# Substitutions in a minibinder against a DUF6795 domain-containing protein

The target is a DUF6795 domain-containing protein from Gammaproteobacteria.

Target sequence: MSIFSGTKSCVFSGVKAQLFYNGKPVANAKVIRQWEWHKENSDETITDENGYFMLPEVYESSASRLFPSEFVVGQQLSVSVNDEEIIFWSNSKRDPDVNAEFGGAAFTVKCELTEEERLVEDYGSLMVTKCHLEK

Starting binder sequence: ERFSRVQLENYEKVIRLLIEYYFENPDGDEEELVDKLLNVREDIAAALGASPEEVSNYLSELVEEIVEEYKERQ

A model of the two together, with the target as the first chain:
């Protein structure tokens, strides 16, 4: 096995989500996804007219054999609403498999931005979220 | 260098919620809170490649700040 094959890790699973504010869909809002394994990275998207957004799964190669490190990825999702940034989902991903954030279930969530954030420990990591898993 | 911005923000949220849950629960168990904070320390150490001593110092300062903030709110 080469050092390049089999070293790709899912640093952020693909996300499908719907955002609400006081029960109303959050339309046309900028969503920022941030993660950090070796350095900070980000991408972004915009919610549609019904508050939905999608972001693809992200893979990164592990450091070379010269720089071994544990797989622990800081993850955040935030949205800009009325010029305020609201972090609505955060986690420390310790399992490189796709969809490990929710224990193997597809990362499909609904999030009410006015909800108090909650600590969720069900999936083997320390997730803080305003989101609820669909299905 | 030891703690990244994203990791620091995430673990601070966890610690705040653990402390808030303890104080908001009339039957709050201090030993349970301590056990949970020790588990968080292990997570932080693993996530950041830091020594337990470095994490303990960071945690002690953060917990003291959060508790003082909570008491001032009361």
């Amino acid at each position: 096995m080469s050092i390049f094959s089999g070293t790709k890790s899912c640093v952020f699973s693909g996300v499908k989500a719907q955002l609400f504010y006081n029960g109303k869909p959050v339309a046309n809002a900028k969503v920022i996804r941030q993660w950090e394994w070796h350095k900070e990275n980000s991408d972004e998207t915009i919610t549609d007219e019904n508050g939905y957004f999608m972001l693809p799964e992200v893979y990164e190669s592990s450091a070379s054999r010269l720089f071994p490190s544990e797989f622990v990825v800081g993850q955040q999702l935030s949205v800009s609403v009325n010029d305020e940034e609201i972090i609505f989902w955060s986690n420390s991903k310790r399992d490189p498999d796709v969809n490990a954030e929710f224990g193997g279930a597809a990362f499909t969530v609904k999030c009410e931005l006015t909800e108090e954030e909650r600590l969720v420990e069900d999936y083997g990591s320390l997730m803080v979220t305003k989101c609820h898993l669909e299905k | 260098e030891r703690f990244s911005r994203v990791q620091l923000e995430n673990y601070e949220k966890v610690i705040r919620l653990l402390i808030e849950y303890y104080f908001e629960n009339p039957d709050g168990d201090e030993e349970e809170l301590v056990d949970k904070l020790l588990n968080v320390r292990e997570d932080i150490a693993a996530a950041l490649g830091a020594s337990p001593e470095e994490v303990s110092n960071y945690l002690s300062e953060l917990v003291e700040e959060i508790v003082e903030e909570y008491k001032e709110r009361q």

All structures and effects on binding described here come from computation, not experiment.

## 1. S4→Y and V6→H

This variant ranks worse than the starting design and has no reliable modelled pose. Originally, binder S4 hydrogen-bonds to target E36, and binder V6, in the first helix, rests against target G74 and Q76. Tyrosine may crowd the first site, or histidine may be too polar for the second.

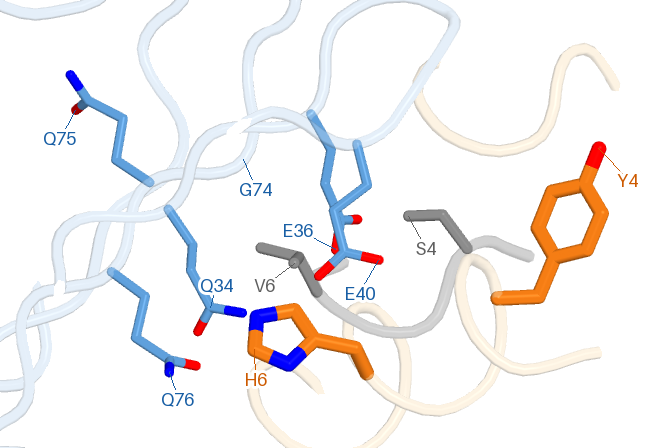
Binder S4→Y and V6→H near target E36, G74 and Q76, with old side chains gray, new ones orange and target residues blue. These views use one predicted model apiece and draw its polar contacts as dashes; a bond that most other predictions lack is treated as absent in the text.

## 2. Q7→W and L38→F

Predicted affinity decreases, and the binder cannot be placed with confidence. Binder Q7 only grazes target E36, V72, V73, G74 and S92, while binder L38, in the second helix, makes no persistent target contact. Phenylalanine could disturb the binder's own fold, but the two effects cannot be separated here.

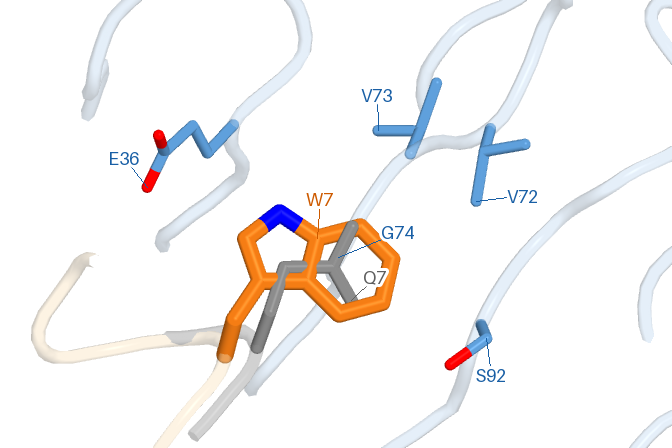
Binder Q7→W beside target E36, V72, V73, G74 and S92.

## 3. Q7→G and Y21→F

The variant is predicted to bind worse, with an uncertain pose. Phenylalanine lacks the hydroxyl with which binder Y21 can hydrogen-bond to the backbone of target L119. Glycine may also destabilize the first helix.

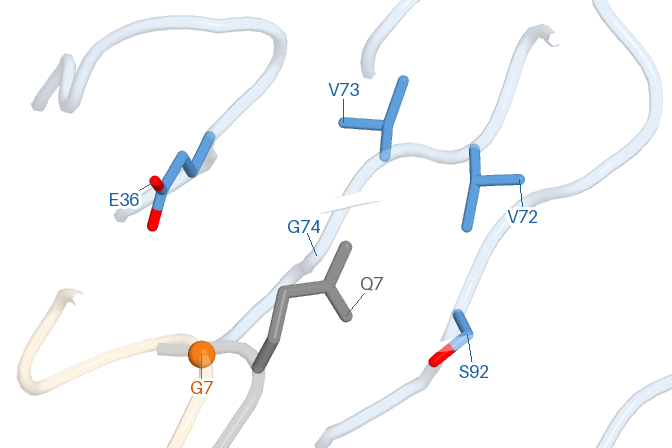
Binder Q7→G beside target E36, V72, V73, G74 and S92.

## 4. R5→L and A46→E

This pair ranks worse, and no dependable complex emerges. Leucine cannot keep the salt bridge from binder R5 to target E40. Binder A46 lies at the fringe of target E70, V72 and R94, where a glutamate might be repelled by E70 despite the nearby arginine.

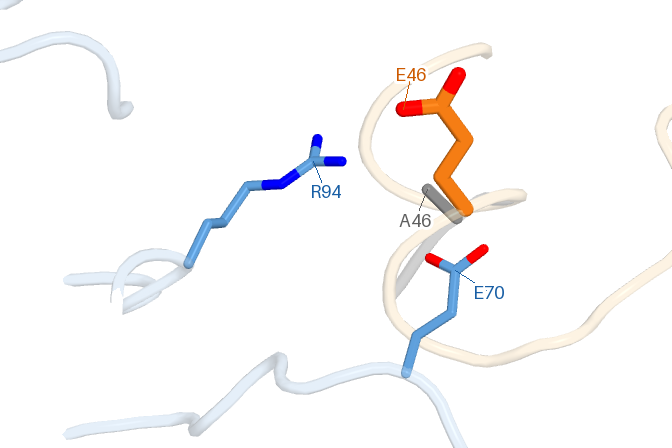
Binder A46→E near target E70 and R94, with the variant laid onto the earlier design's pose.

## 5. R5→M and K13→F

Predicted affinity decreases, leaving the binding mode unresolved. The substitutions remove the charges behind the salt bridges from binder R5 to target E40 and from binder K13 to target E117. A rigid ring may also fit poorly where the lysine lies along target I87 and V128.

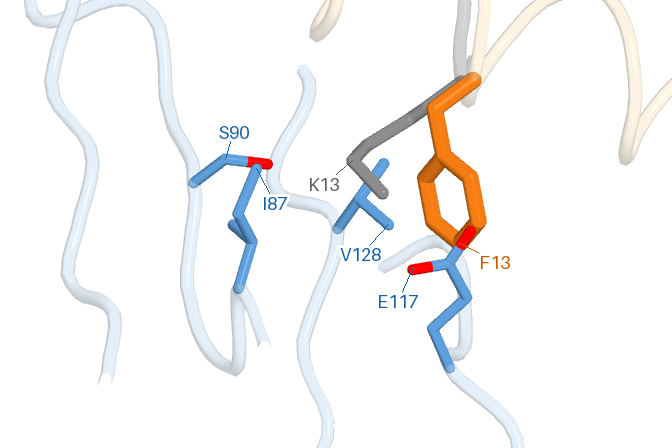
Binder K13→F near target I87, S90, E117 and V128, with the variant laid onto the earlier design's pose.

## 6. N10→T and A47→L

The variant ranks worse and lacks a trustworthy pose. Binder N10 hydrogen-bonds to target Q76 and to the backbone of target Q75 and N91, a network that the shorter threonine probably cannot reproduce. Leucine may also alter how binder position 47 meets target V72.

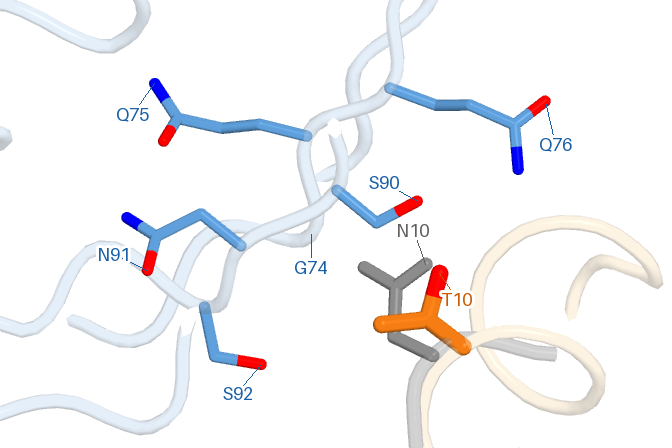
Binder N10→T near target Q75, Q76 and N91.

## 7. V6→L and Q7→W

Predicted affinity increases, and this variant replaces the starting design as the incumbent. Binder L6 keeps valine's contacts with target G74 and Q76 and extends to Q34, W35 and E36. Binder W7 lies firmly against target E36, V72, V73, G74 and S92, which glutamine only brushed.

Fuller coverage of these strands plausibly outweighs the losses elsewhere, including the hydrogen bond from binder N10 to target N91. Tryptophan also appeared in variant 2, suggesting that L38→F was harmful there or that W7 needs L6 beside it.

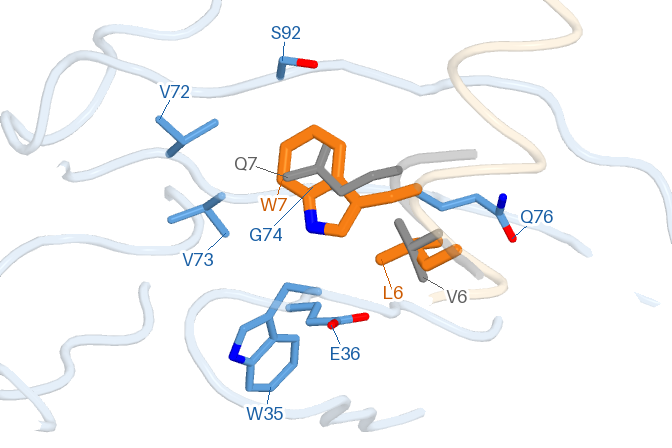
Binder V6→L and Q7→W against target W35, E36, V72, V73, G74, Q76 and S92.

## 8. L6→Q and N10→I

This variant is predicted to bind far worse than the incumbent, and its placement is unreliable. Glutamine puts a polar group into the patch covered by binder L6, while isoleucine cannot make the side-chain hydrogen bonds of binder N10 to target Q75 and Q76. Each site may receive the opposite of the chemistry it favors.

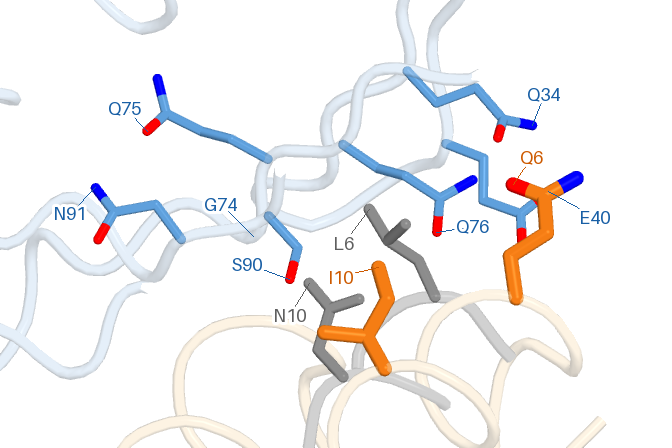
Binder L6→Q and N10→I near target Q34, G74, Q75 and Q76.

## 9. E9→D and A47→H

The ranking is essentially unchanged, so the incumbent stays. Binder D9, shorter than glutamate, loses the hydrogen bond to target Q76. Binder H47 trades alanine's contact with target V72 for packing and a hydrogen bond with E36. Binder W7 also shifts from target V72 toward Q34 and W35, and the gains and losses may cancel.

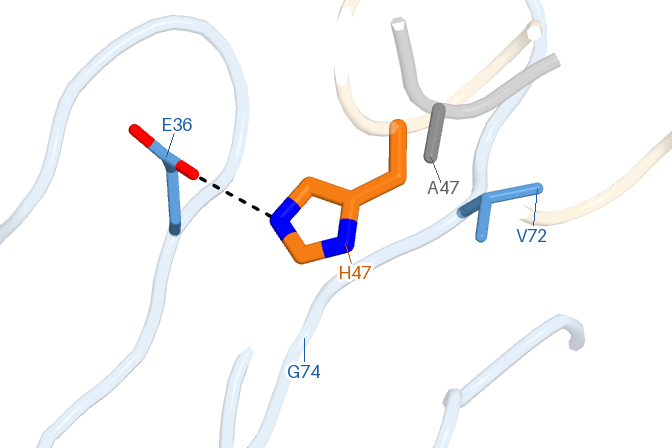
Binder A47→H near target E36, V72 and G74.

## 10. L18→Q and A47→K

Predicted affinity decreases sharply, and no convincing pose is found. The substitutions put polar side chains at nonpolar contacts, those of binder L18 with target L119 and binder A47 with target V72. Since histidine was accommodated at position 47, lysine's charge or the loss of leucine seems a likelier cause than size alone.

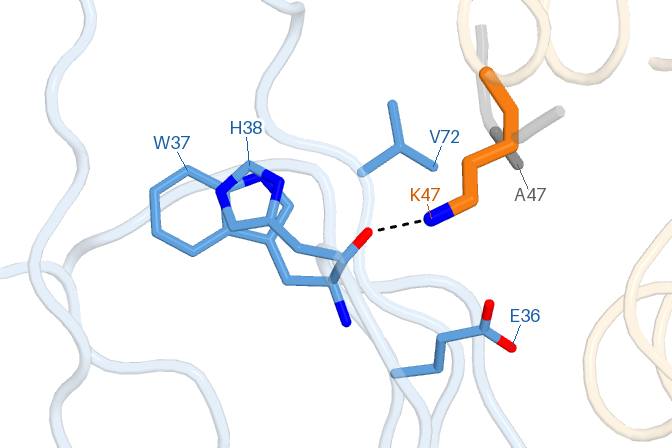
Binder A47→K near target E36, W37, H38 and V72.

## 11. Y11→F

This single substitution ranks better and is carried forward. Binder Y11 hydrogen-bonded to target S92 in the starting design but hardly reaches it in the incumbent, and F11 is equally peripheral. The contacts do not explain the gain, though shedding a hydroxyl that has lost its partner might help.

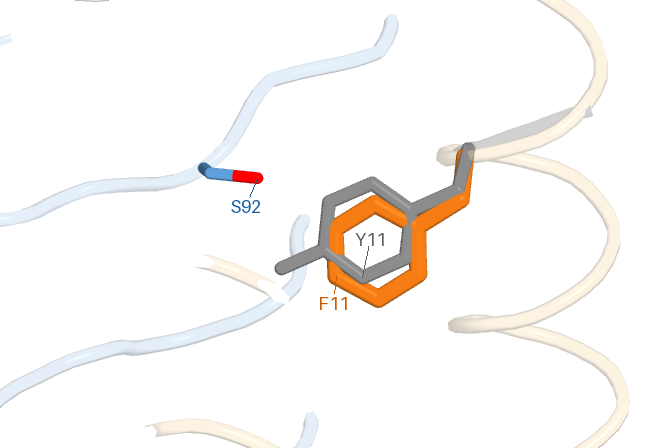
Binder Y11→F beside target S92.

## 12. W7→F and K13→S

The variant is predicted to bind worse. Binder F7 retains most of tryptophan's contacts but falls short of target S92. Binder S13 still meets target V128 but gives up lysine's contact with I87 and salt bridge with E117. The smaller ring or serine's weak helix preference could be responsible.

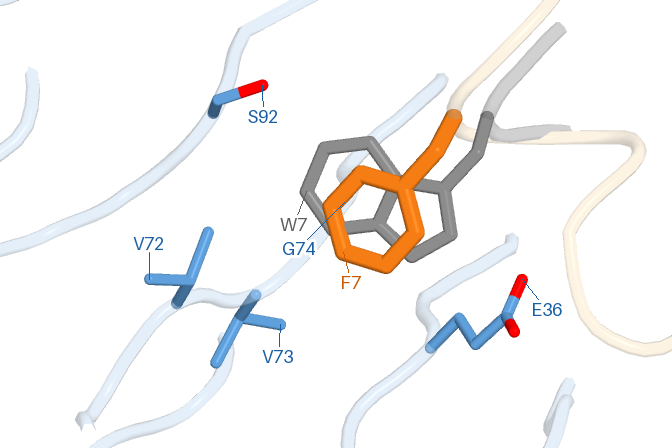
Binder W7→F against target E36, V72, V73, G74 and S92.

## 13. E9→S

Predicted affinity is about the same, and the incumbent is retained. Binder S9 only skims target Q76 and I87, without glutamate's hydrogen bond to Q76. Together with variant 9, this suggests that the bond contributes little.

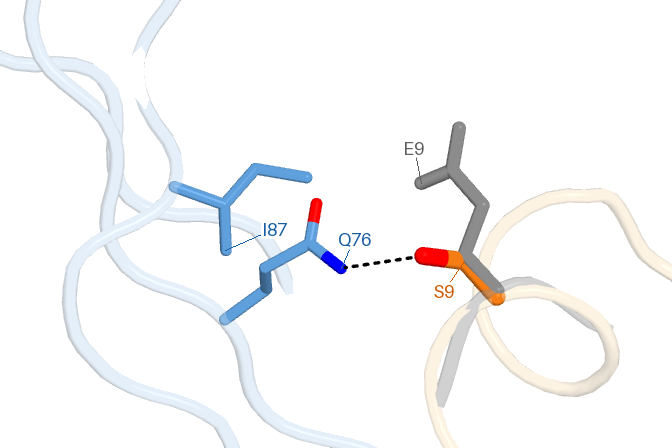
Binder E9→S near target Q76 and I87.

## 14. L6→I and L18→W

This pair ranks worse. Binder I6 keeps leucine's contacts and adds target E40, binder W18 reaches target L126 as well as L119, and binder N10 regains its bond to target N91. These added contacts do not account for the decline, which may reflect a poorer fit of the branched isoleucine or the bulky tryptophan.

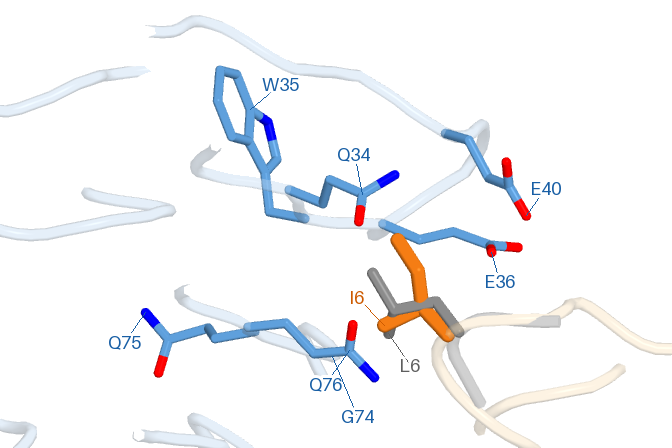
Binder L6→I near target Q34, W35, E40, G74 and Q76.

## 15. W7→S and V14→Y

The variant is predicted to bind far worse, with no well-defined complex. Serine cannot cover the surface beneath binder W7, and tyrosine may overfill the space where binder V14 meets target L119 and L126. Either could disrupt the docking of the first helix.

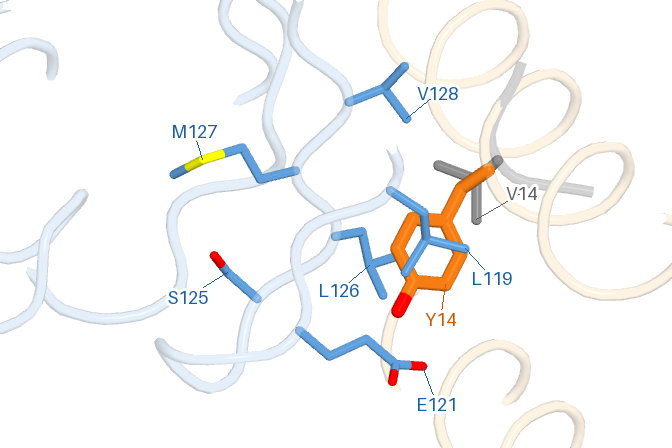
Binder V14→Y near target L119, L126 and V128.

## 16. K13→A and Y21→R

Predicted affinity increases, and both substitutions enter the incumbent. Binder A13 keeps only the contact with target V128, giving up I87 and the E117 salt bridge. Binder R21 exchanges tyrosine's packing and backbone hydrogen bond at target L119 for a salt bridge with E121. Meanwhile, binder V14 moves from target L119 to V128.

The new charge pair may drive the gain, and alanine favors a helix more than the serine of variant 12 does, but neither substitution is tested alone.

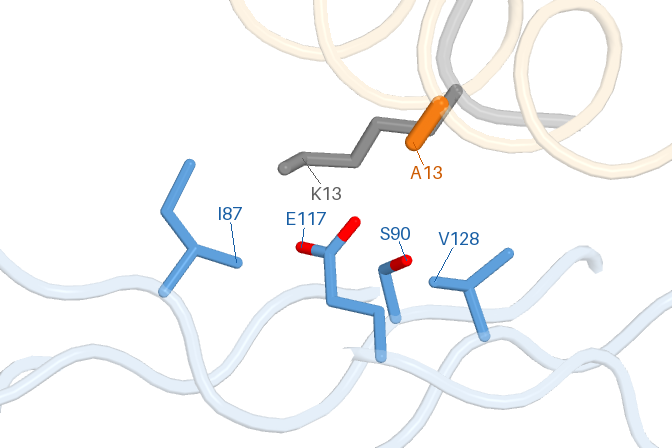
Binder K13→A near target I87, S90, E117 and V128.

## 17. E42→S and K71→L

This variant ranks better and is kept. Binder position 42, in the second helix, has only marginal contact with target R94 before and after, and position 71, in the third, has no lasting target contact. Binder R5 gains a salt bridge with target E85. Any benefit is probably indirect, since the substituted residues' contacts do not explain it.

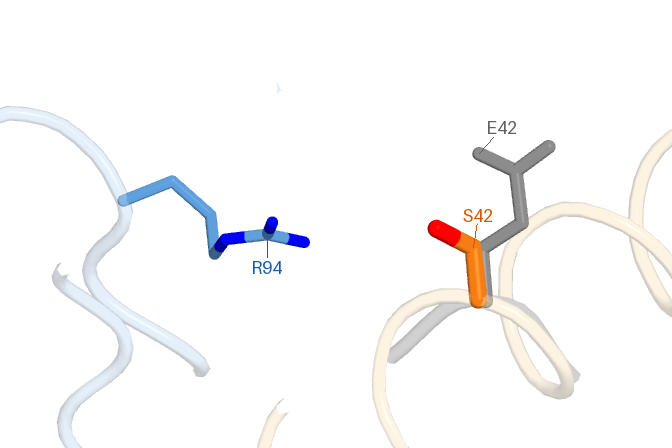
Binder E42→S near target R94.

## The final design and the target's preferences

Variant 17 is the best design overall, combining V6→L, Q7→W, Y11→F, K13→A, Y21→R, E42→S and K71→L. It ranks far better than the start and has a confidently predicted interface.

Final binder sequence: ERFSRLWLENFEAVIRLLIERYFENPDGDEEELVDKLLNVRSDIAAALGASPEEVSNYLSELVEEIVEEYLERQ

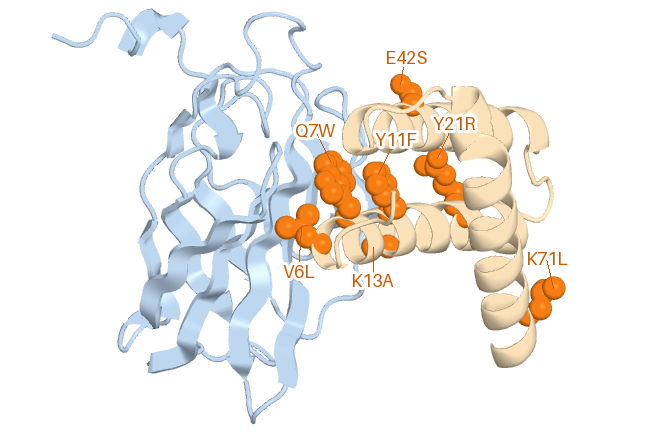
The final complex, with the target pale blue, the binder pale orange and side chains that differ from the start as orange spheres.

The predictions favor a first helix that covers two patches of the target. At one, binder L6 and the large aromatic W7 lie across the strands bearing target Q34–E36 and V72–Q76, with the amide of binder N10 hydrogen-bonding to target Q75 and Q76. At the other, the aliphatic binder residues A13, V14, L17 and L18 cover target L119, L126 and V128.

Complementary charges surround these patches: binder R5 pairs with target E85, binder R21 and K36 with target E121, and binder D43 with target R94. Binder position 9 tolerates shorter polar residues, and position 11 favors phenylalanine over tyrosine.

The predictions disfavor polar residues at binder position 6, anything smaller than tryptophan at 7, loss of the asparagine at 10, and aromatic bulk at 13, 14 or 18. These cautions come from paired substitutions, so each remains an inference.